An exposed face of β-strands poses an awkward problem in recognition. Aromatic and aliphatic side chains lie beside charged groups and backbone atoms, and a binder must cover the former without stripping the latter of polar partners. The target here, a PepSY domain-containing protein from Alphaproteobacteria, presented such a site to an antibody Fv. All structures and effects described came from a prediction model rather than from measurement, and real binding may differ.

Target: MTGSTYATGKPLPPRDQWVPRVFHRLSDAGAPMFYVIDLPADDDVSVHAELNPGTLKIEDALTGEVLWSLQ

Starting Fv: VH: QVQLVQSGAEVKKPGSSVKVSCKASGYTFTDASYSWVRQAPGQGLEYLGIIFPLLGLINYNEKFKGRVTITADKSTSTAYMELSSLRSEDTAVYYCARSDLRSRGGFLDLEVWGQGTMVTVSS VL: DVVMTQSPLSLPVTLGQPASISCRSSQSLLLFNGDTNLYWFQQRPGQSPRRLIYKVSNRDSGVPDRFSGSGSGTDFTLKISRVEAEDVGVYYCMQSSQLPITFGQGTKLEIK

Predicted structure:
Amino acid sequence: MTGSTYATGKPLPPRDQWVPRVFHRLSDAGAPMFYVIDLPADDDVSVHAELNPGTLKIEDALTGEVLWSLQ
Amino acid sequence: QVQLVQSGAEVKKPGSSVKVSCKASGYTFTDASYSWVRQAPGQGLEYLGIIFPLLGLINYNEKFKGRVTITADKSTSTAYMELSSLRSEDTAVYYCARSDLRSRGGFLDLEVWGQGTMVTVSS
Amino acid sequence: DVVMTQSPLSLPVTLGQPASISCRSSQSLLLFNGDTNLYWFQQRPGQSPRRLIYKVSNRDSGVPDRFSGSGSGTDFTLKISRVEAEDVGVYYCMQSSQLPITFGQGTKLEIK
């Protein structure tokens, strides 16, 4: 991200419109783990799965909706 | 005006268990995560674990693996922490803390704290 | 686990003088979304901790503007521009960029 935009140059929404996403993965020891990160609501989560190898599933933390999963 | 009210002080013998409750009042219980942190007398703060009630996701501090159980009851807006196989070094004040999932501080920001529950483990 | 190291651990200060507390993390706290989940808490004697600063430099509502936070990556600072009697207590930095959540050891601020 550069300034207030996506890497594509598209404006980012205001921070109060960012939503928490839960990323599921395995730890180095092979145990289930997760982390949570705020992202713009309109962000393409599949790009983040590609940029974060090892991601198994991404959920909306506010609704529980599965947004992406490894096939 | 979210409030966290914890259960009362407990005196326990070594080897027993304690279960501390944390009742949330205010807005929606499932719009937050709930963390448990303890403080031994004269010591610093120590994380025990966190629960996200909507998703049922839990993280435990590995230091306490097998001894800490964290649960939530959505119908009563109450989070629970149970510590088993108590030892004298588990004597501490146990706090719950709430992190609103929509707050500017984030989902793990521990914005609101309960009043604390003193647990004393003595023979 | 991310280790949080505070200094000093004991901080006697003359009323009206500035105070500075350092917090260092064993790993960068910067997240890929640009956030740094570094927080400062105040614990007055006999009370629960109270959050003062969220995400490095943002003051919570009701926190006096004499408190300020700064830093990035692994190095963070809490400053009090003019210490008042009500500032007595223990100050903790905390990171939640990675689980488990970890705290610094605490800095006891007291009036000389």

Numbering is sequential along each chain. Antibody residues are labelled heavy or light, and unlabelled residues belong to the target. The heavy chain initially covered a hydrophobic patch around Val22, Phe34, Val36 and Leu62, while the light chain met Phe23, Ile37 and the charged Arg15 and Asp38. Each mutant was made from, and compared with, the template, meaning the best design up to that point.

## Mutant 1: heavy 54

Changing heavy leucine 54 to tyrosine, in CDR-H2, gave a better predicted binder, which became the template. Leucine had rested against Leu62 and Thr63. Tyrosine gave up Leu62 but kept Thr63 and hydrogen-bonded to its backbone, which may have outweighed the lost packing.

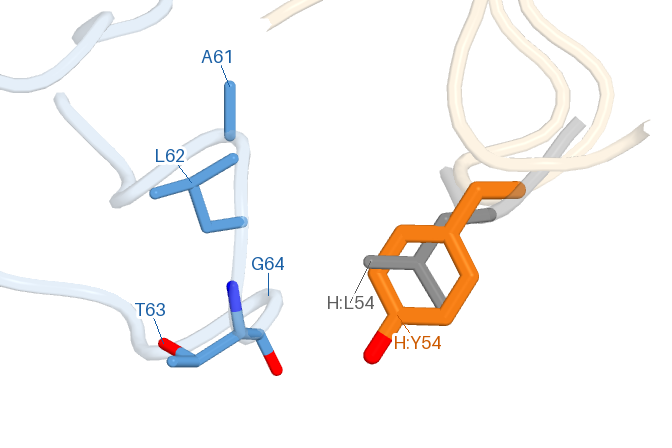
Heavy leucine 54 (gray, old) to tyrosine (orange, new), with target Leu62 and Thr63 in blue. In every panel, a dashed line is a polar contact in that particular model; the description keeps to bonds found in a majority of the models.

## Mutant 2: light 32

Light phenylalanine 32 to isoleucine, in CDR-L1, was predicted to weaken binding. The ring had touched Phe23, Ile37, Leu39 and His48. Isoleucine reached only Ile37 and His48, apparently too small to span the patch.

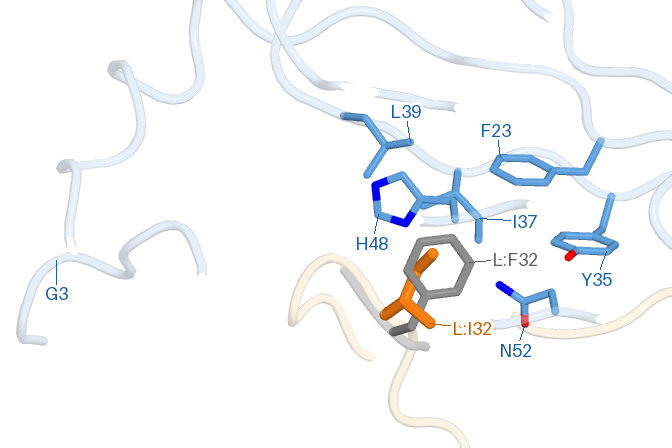
Light phenylalanine 32 to isoleucine, among Phe23, Ile37, Leu39 and His48.

## Mutant 3: light 32

Light phenylalanine 32 to tyrosine made a far poorer predicted binder. No reliable pose emerged. The added hydroxyl may have been hard to accommodate among the ring's largely nonpolar neighbours.

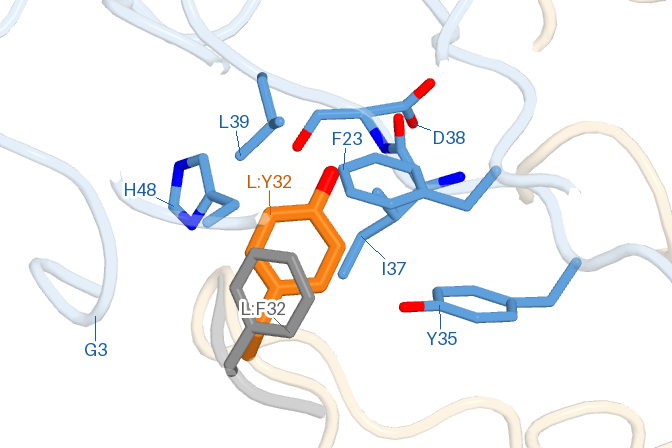
Light phenylalanine 32 to tyrosine, overlaid on the template's pose near Phe23, Ile37 and Leu39.

## Mutant 4: heavy 57

Mutating heavy leucine 57 to phenylalanine was predicted to weaken binding greatly. This CDR-H2 leucine had fitted against Val22 and Phe34. The mutant could not be placed with confidence, so crowding by the larger ring was only a conjecture.

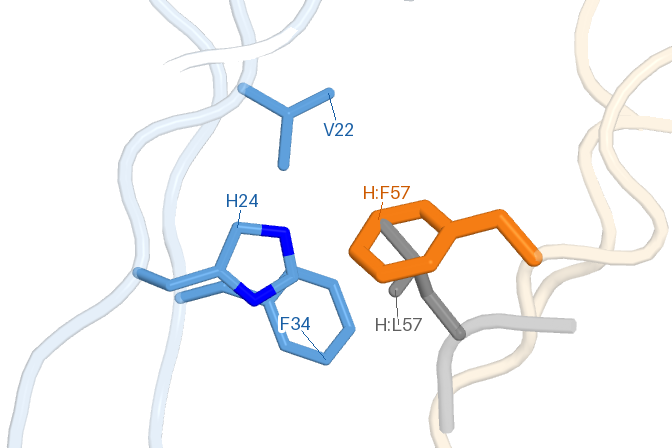
Heavy leucine 57 to phenylalanine, beside Val22, His24 and Phe34.

## Mutant 5: heavy 102, light 34

Heavy arginine 102 to tyrosine, with light glycine 34 to lysine, produced a much poorer predicted binder. The arginine, in CDR-H3, had lain against Leu62, and the glycine had grazed Met1. Without a dependable pose, the contacts could not assign blame.

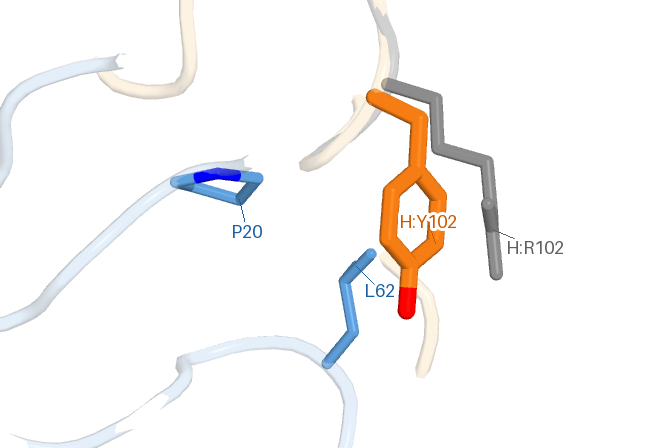
Heavy arginine 102 to tyrosine, overlaid on the template's pose near Pro20 and Leu62.

## Mutant 6: heavy 102, light 35

Together, heavy arginine 102 to tryptophan and light aspartate 35 to methionine were predicted to weaken binding severely. The pose was again uncertain. Methionine could not reproduce the aspartate's salt bridge to Arg15, though replacing the arginine at Leu62 may also have mattered.

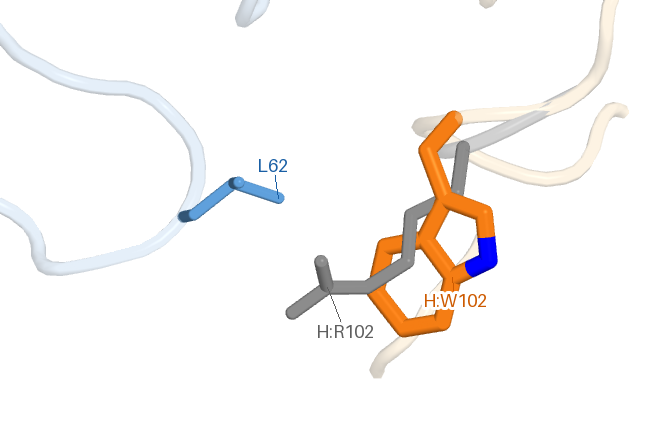
Heavy arginine 102 to tryptophan, overlaid on the template's pose beside Leu62.

## Mutant 7: heavy 52 and 54

Heavy phenylalanine 52 to leucine and heavy tyrosine 54 to leucine were jointly predicted to strengthen binding, and both were carried forward. In the template, heavy Phe52 had only brushed Ala61, whereas leucine settled against Phe34. Heavy Leu54 regained Leu62 at the cost of the hydrogen bond to Thr63.

This mutant differed from the start only at heavy 52, so its lead over that design belonged to this leucine. Because the starting ring had also touched Phe34, better fit was a likelier cause than extra contact.

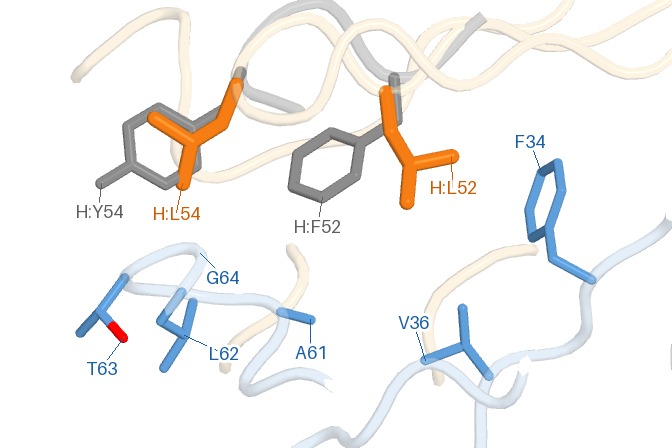
Heavy phenylalanine 52 and tyrosine 54, each to leucine, with Phe34, Ala61, Leu62 and Thr63.

## Mutant 8: light 33

Light asparagine 33 to threonine yielded a far poorer predicted binder. Asparagine had leaned on Ile37 and hydrogen-bonded to the Asp38 backbone. Threonine made only glancing contacts, and the salt bridge from light Lys55 to Asp38 also disappeared. The short, branched side chain probably could not reach as the amide had.

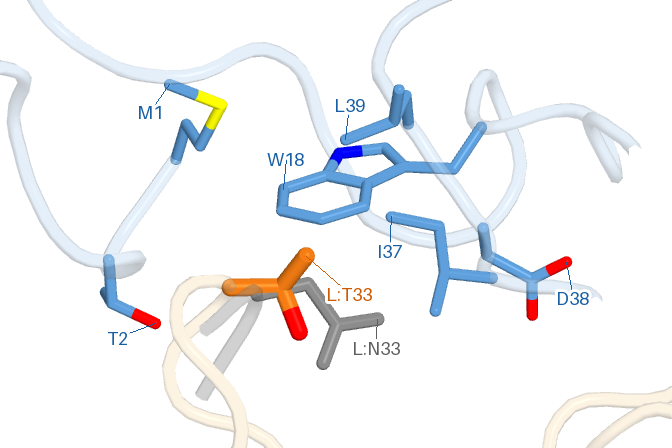
Light asparagine 33 to threonine, near Trp18, Ile37 and Asp38.

## Mutant 9: light 34 and 35

Combining light glycine 34 to alanine with light aspartate 35 to serine was predicted to weaken binding. Both new residues merely skimmed Arg15, and the aspartate's salt bridge to it was gone. A new backbone hydrogen bond from light Asn33 to Arg15, and relief from nearby like charges, apparently did not compensate.

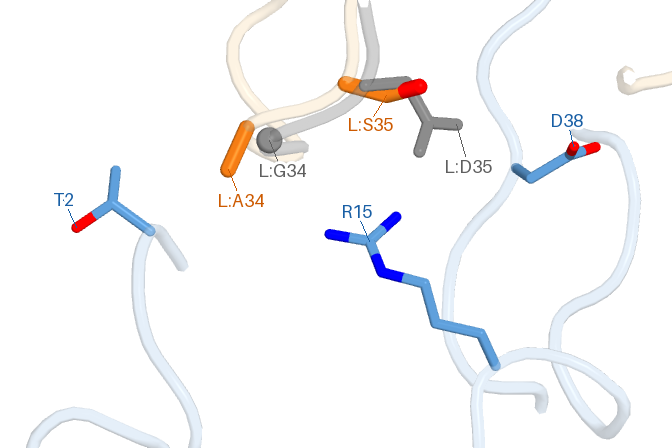
Light glycine 34 to alanine and aspartate 35 to serine, with Arg15 and Asp38.

## Mutant 10: heavy 106

Heavy glycine 106 to arginine, in CDR-H3, left the Fv a poorer predicted binder. Like glycine, arginine scarcely met Asp38, and it formed no salt bridge. Light Asn33 gained a backbone hydrogen bond to Arg15, so the contacts did not explain the decline.

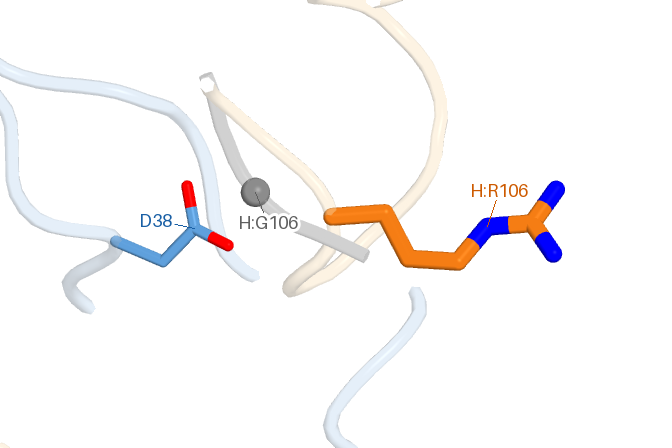
Heavy glycine 106 to arginine, near Asp38.

## Mutant 11: heavy 57, light 31

Heavy leucine 57 to isoleucine, paired with light leucine 31 to phenylalanine, was predicted to weaken binding. Isoleucine retained His24 and Phe34. The new ring kept Ile37 and added Tyr35, but neighbouring light Phe32 lost Leu39. That trade may have been unfavorable, although neither mutation was tested alone.

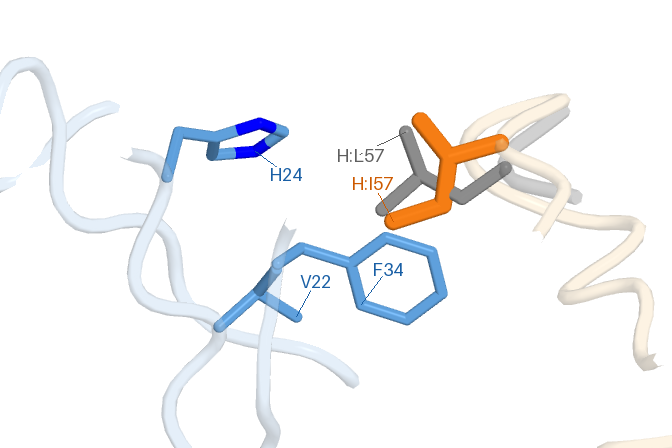
Heavy leucine 57 to isoleucine, beside Val22, His24 and Phe34.

## Mutant 12: heavy 103, light 32

The mutant carrying heavy serine 103 to histidine and light phenylalanine 32 to serine was a much poorer predicted binder. Histidine added only a faint contact with Asp38. The ring's broad packing shrank to a trace at Ile37, light Leu31 lost its hold on that residue, and the pose shifted. This suggested, without isolating it, an anchoring role for the ring.

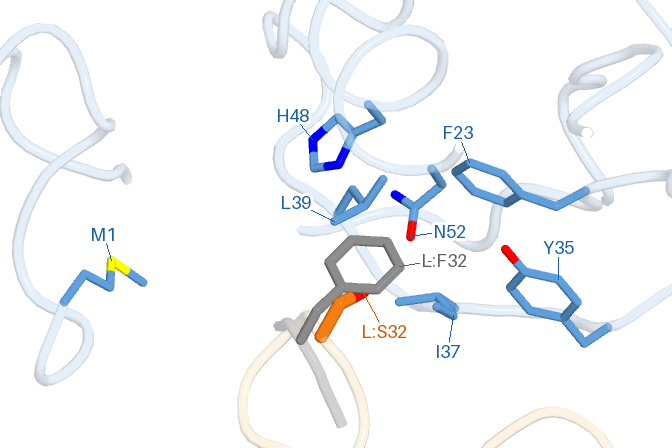
Light phenylalanine 32 to serine, among Phe23, Ile37, Leu39 and Asn52.

## Mutant 13: heavy 57, light 33

Heavy leucine 57 to asparagine and light asparagine 33 to glutamine together gave a poorer predicted binder. Glutamine preserved the bond to the Asp38 backbone and extended its packing to Met1, Trp18 and Leu39. Heavy Asn57 lost His24 and set a polar amide against Phe34, a plausible but unproven source of the penalty.

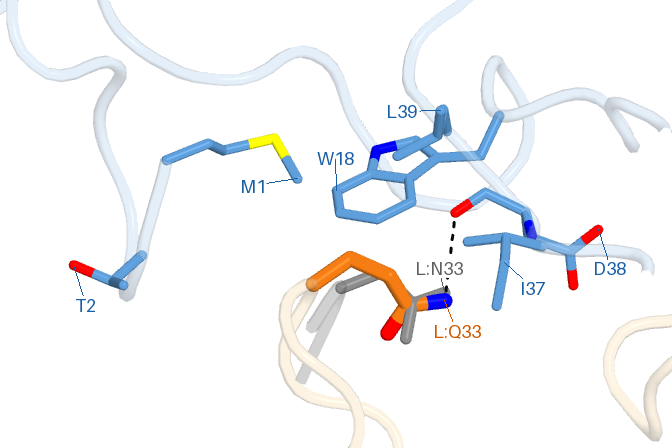
Light asparagine 33 to glutamine, with Trp18, Ile37, Asp38 and Leu39.

## Mutant 14: heavy 102

Heavy arginine 102 to phenylalanine was predicted to weaken binding sharply. Both side chains lay against Leu62, so the contacts offered no explanation. All three mutants with an aromatic residue here had fared badly, hinting that arginine's flexibility or charge mattered.

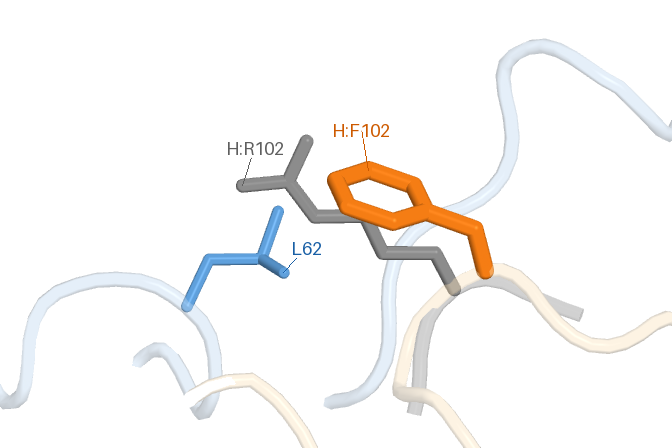
Heavy arginine 102 to phenylalanine, beside Leu62.

## Mutant 15: heavy 58 and 104

Heavy isoleucine 58 to threonine, with heavy arginine 104 to glycine, made a better predicted binder and the next template. Heavy 58 remained at the fringe of Phe34. The arginine had lacked a steady partner, glycine just grazed Arg15 and Asp38, and light Phe32 lost His48. Removing a positive charge near Arg15 or loosening CDR-H3 may have helped, but the contacts singled out neither mutation.

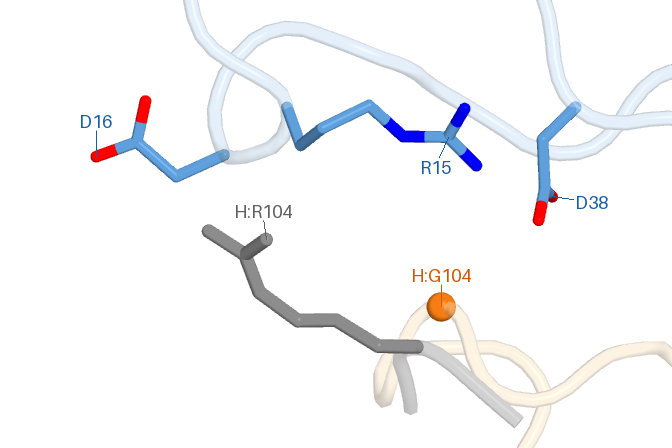
Heavy arginine 104 to glycine, near Arg15, Asp16 and Asp38.

## Mutant 16: heavy 58, light 32

Changing heavy threonine 58 to methionine and light phenylalanine 32 to methionine was predicted to weaken binding. Heavy 58 stayed peripheral. Light Met32 held Phe23 and Ile37 but surrendered Tyr35, Leu39 and Asn52, suggesting that hydrophobicity could not substitute for the breadth of a ring.

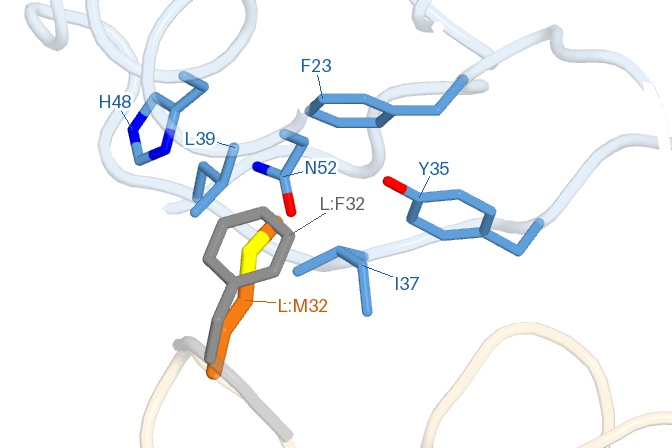
Light phenylalanine 32 to methionine, among Phe23, Tyr35, Ile37 and Leu39.

## Mutant 17: light 33 and 55

Light asparagine 33 to valine, with light lysine 55 to glutamine in CDR-L2, gave a far poorer predicted binder. Valine kept Ile37 but lost Trp18 and the hydrogen bond to the Asp38 backbone. Glutamine forfeited the salt bridge to Asp38, and light Phe32 slipped off Tyr35. Losing both polar links to Asp38 was the likely cost.

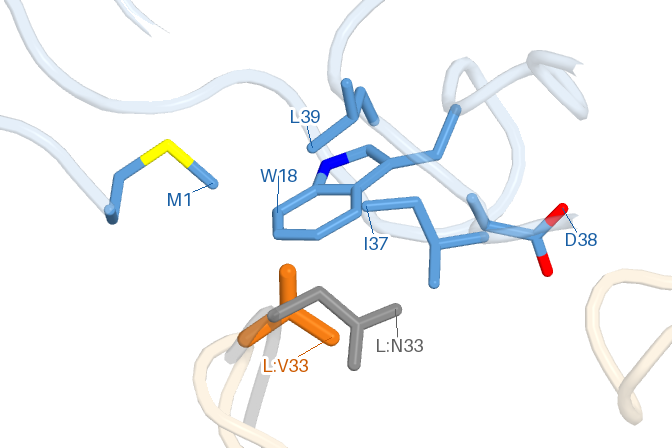
Light asparagine 33 to valine, near Trp18, Ile37 and Asp38.

## The resulting interface

Mutant 15 was the best overall and a far better predicted binder than the start. Its net mutations were heavy phenylalanine 52 to leucine, heavy isoleucine 58 to threonine and heavy arginine 104 to glycine.

Final Fv: VH: QVQLVQSGAEVKKPGSSVKVSCKASGYTFTDASYSWVRQAPGQGLEYLGIILPLLGLTNYNEKFKGRVTITADKSTSTAYMELSSLRSEDTAVYYCARSDLRSGGGFLDLEVWGQGTMVTVSS VL: DVVMTQSPLSLPVTLGQPASISCRSSQSLLLFNGDTNLYWFQQRPGQSPRRLIYKVSNRDSGVPDRFSGSGSGTDFTLKISRVEAEDVGVYYCMQSSQLPITFGQGTKLEIK

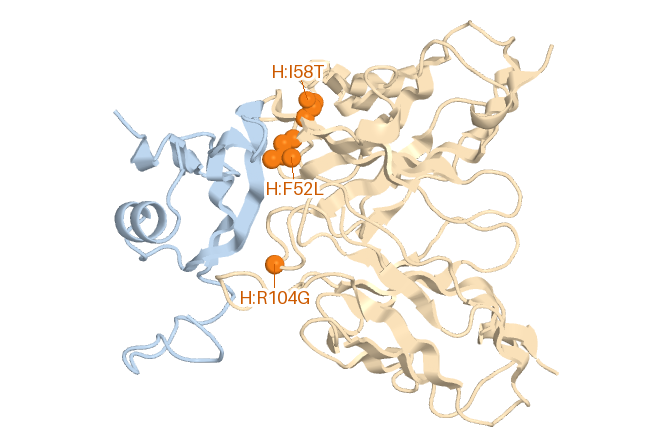
The final complex, with the target pale blue, the Fv pale orange and side chains that differ from the start as orange spheres.

On the light chain, the predictions favored phenylalanine at 32, spread across Phe23, Tyr35, Ile37, Leu39 and Asn52. Beside it they favored light Asn33, whose amide could reach the Asp38 backbone, and complementary charges, with light Asp35 facing Arg15 and light Lys55 facing Asp38.

On the heavy chain, they favored leucines at 52, 54 and 57 against Phe34, Leu62, Thr63 and His24, and arginine at 102 against Leu62. Heavy Leu55, Asn59, Leu101 and Phe107 completed the packing but were never varied.

The predictions argued against shrinking or hydroxylating light Phe32, placing β-branched residues at light 33, and putting aromatic rings at heavy 57 or 102. Mutants that gave up either salt bridge also fell behind. On this surface, predicted binding depended more on side-chain shape and paired polar groups than on added hydrophobic bulk.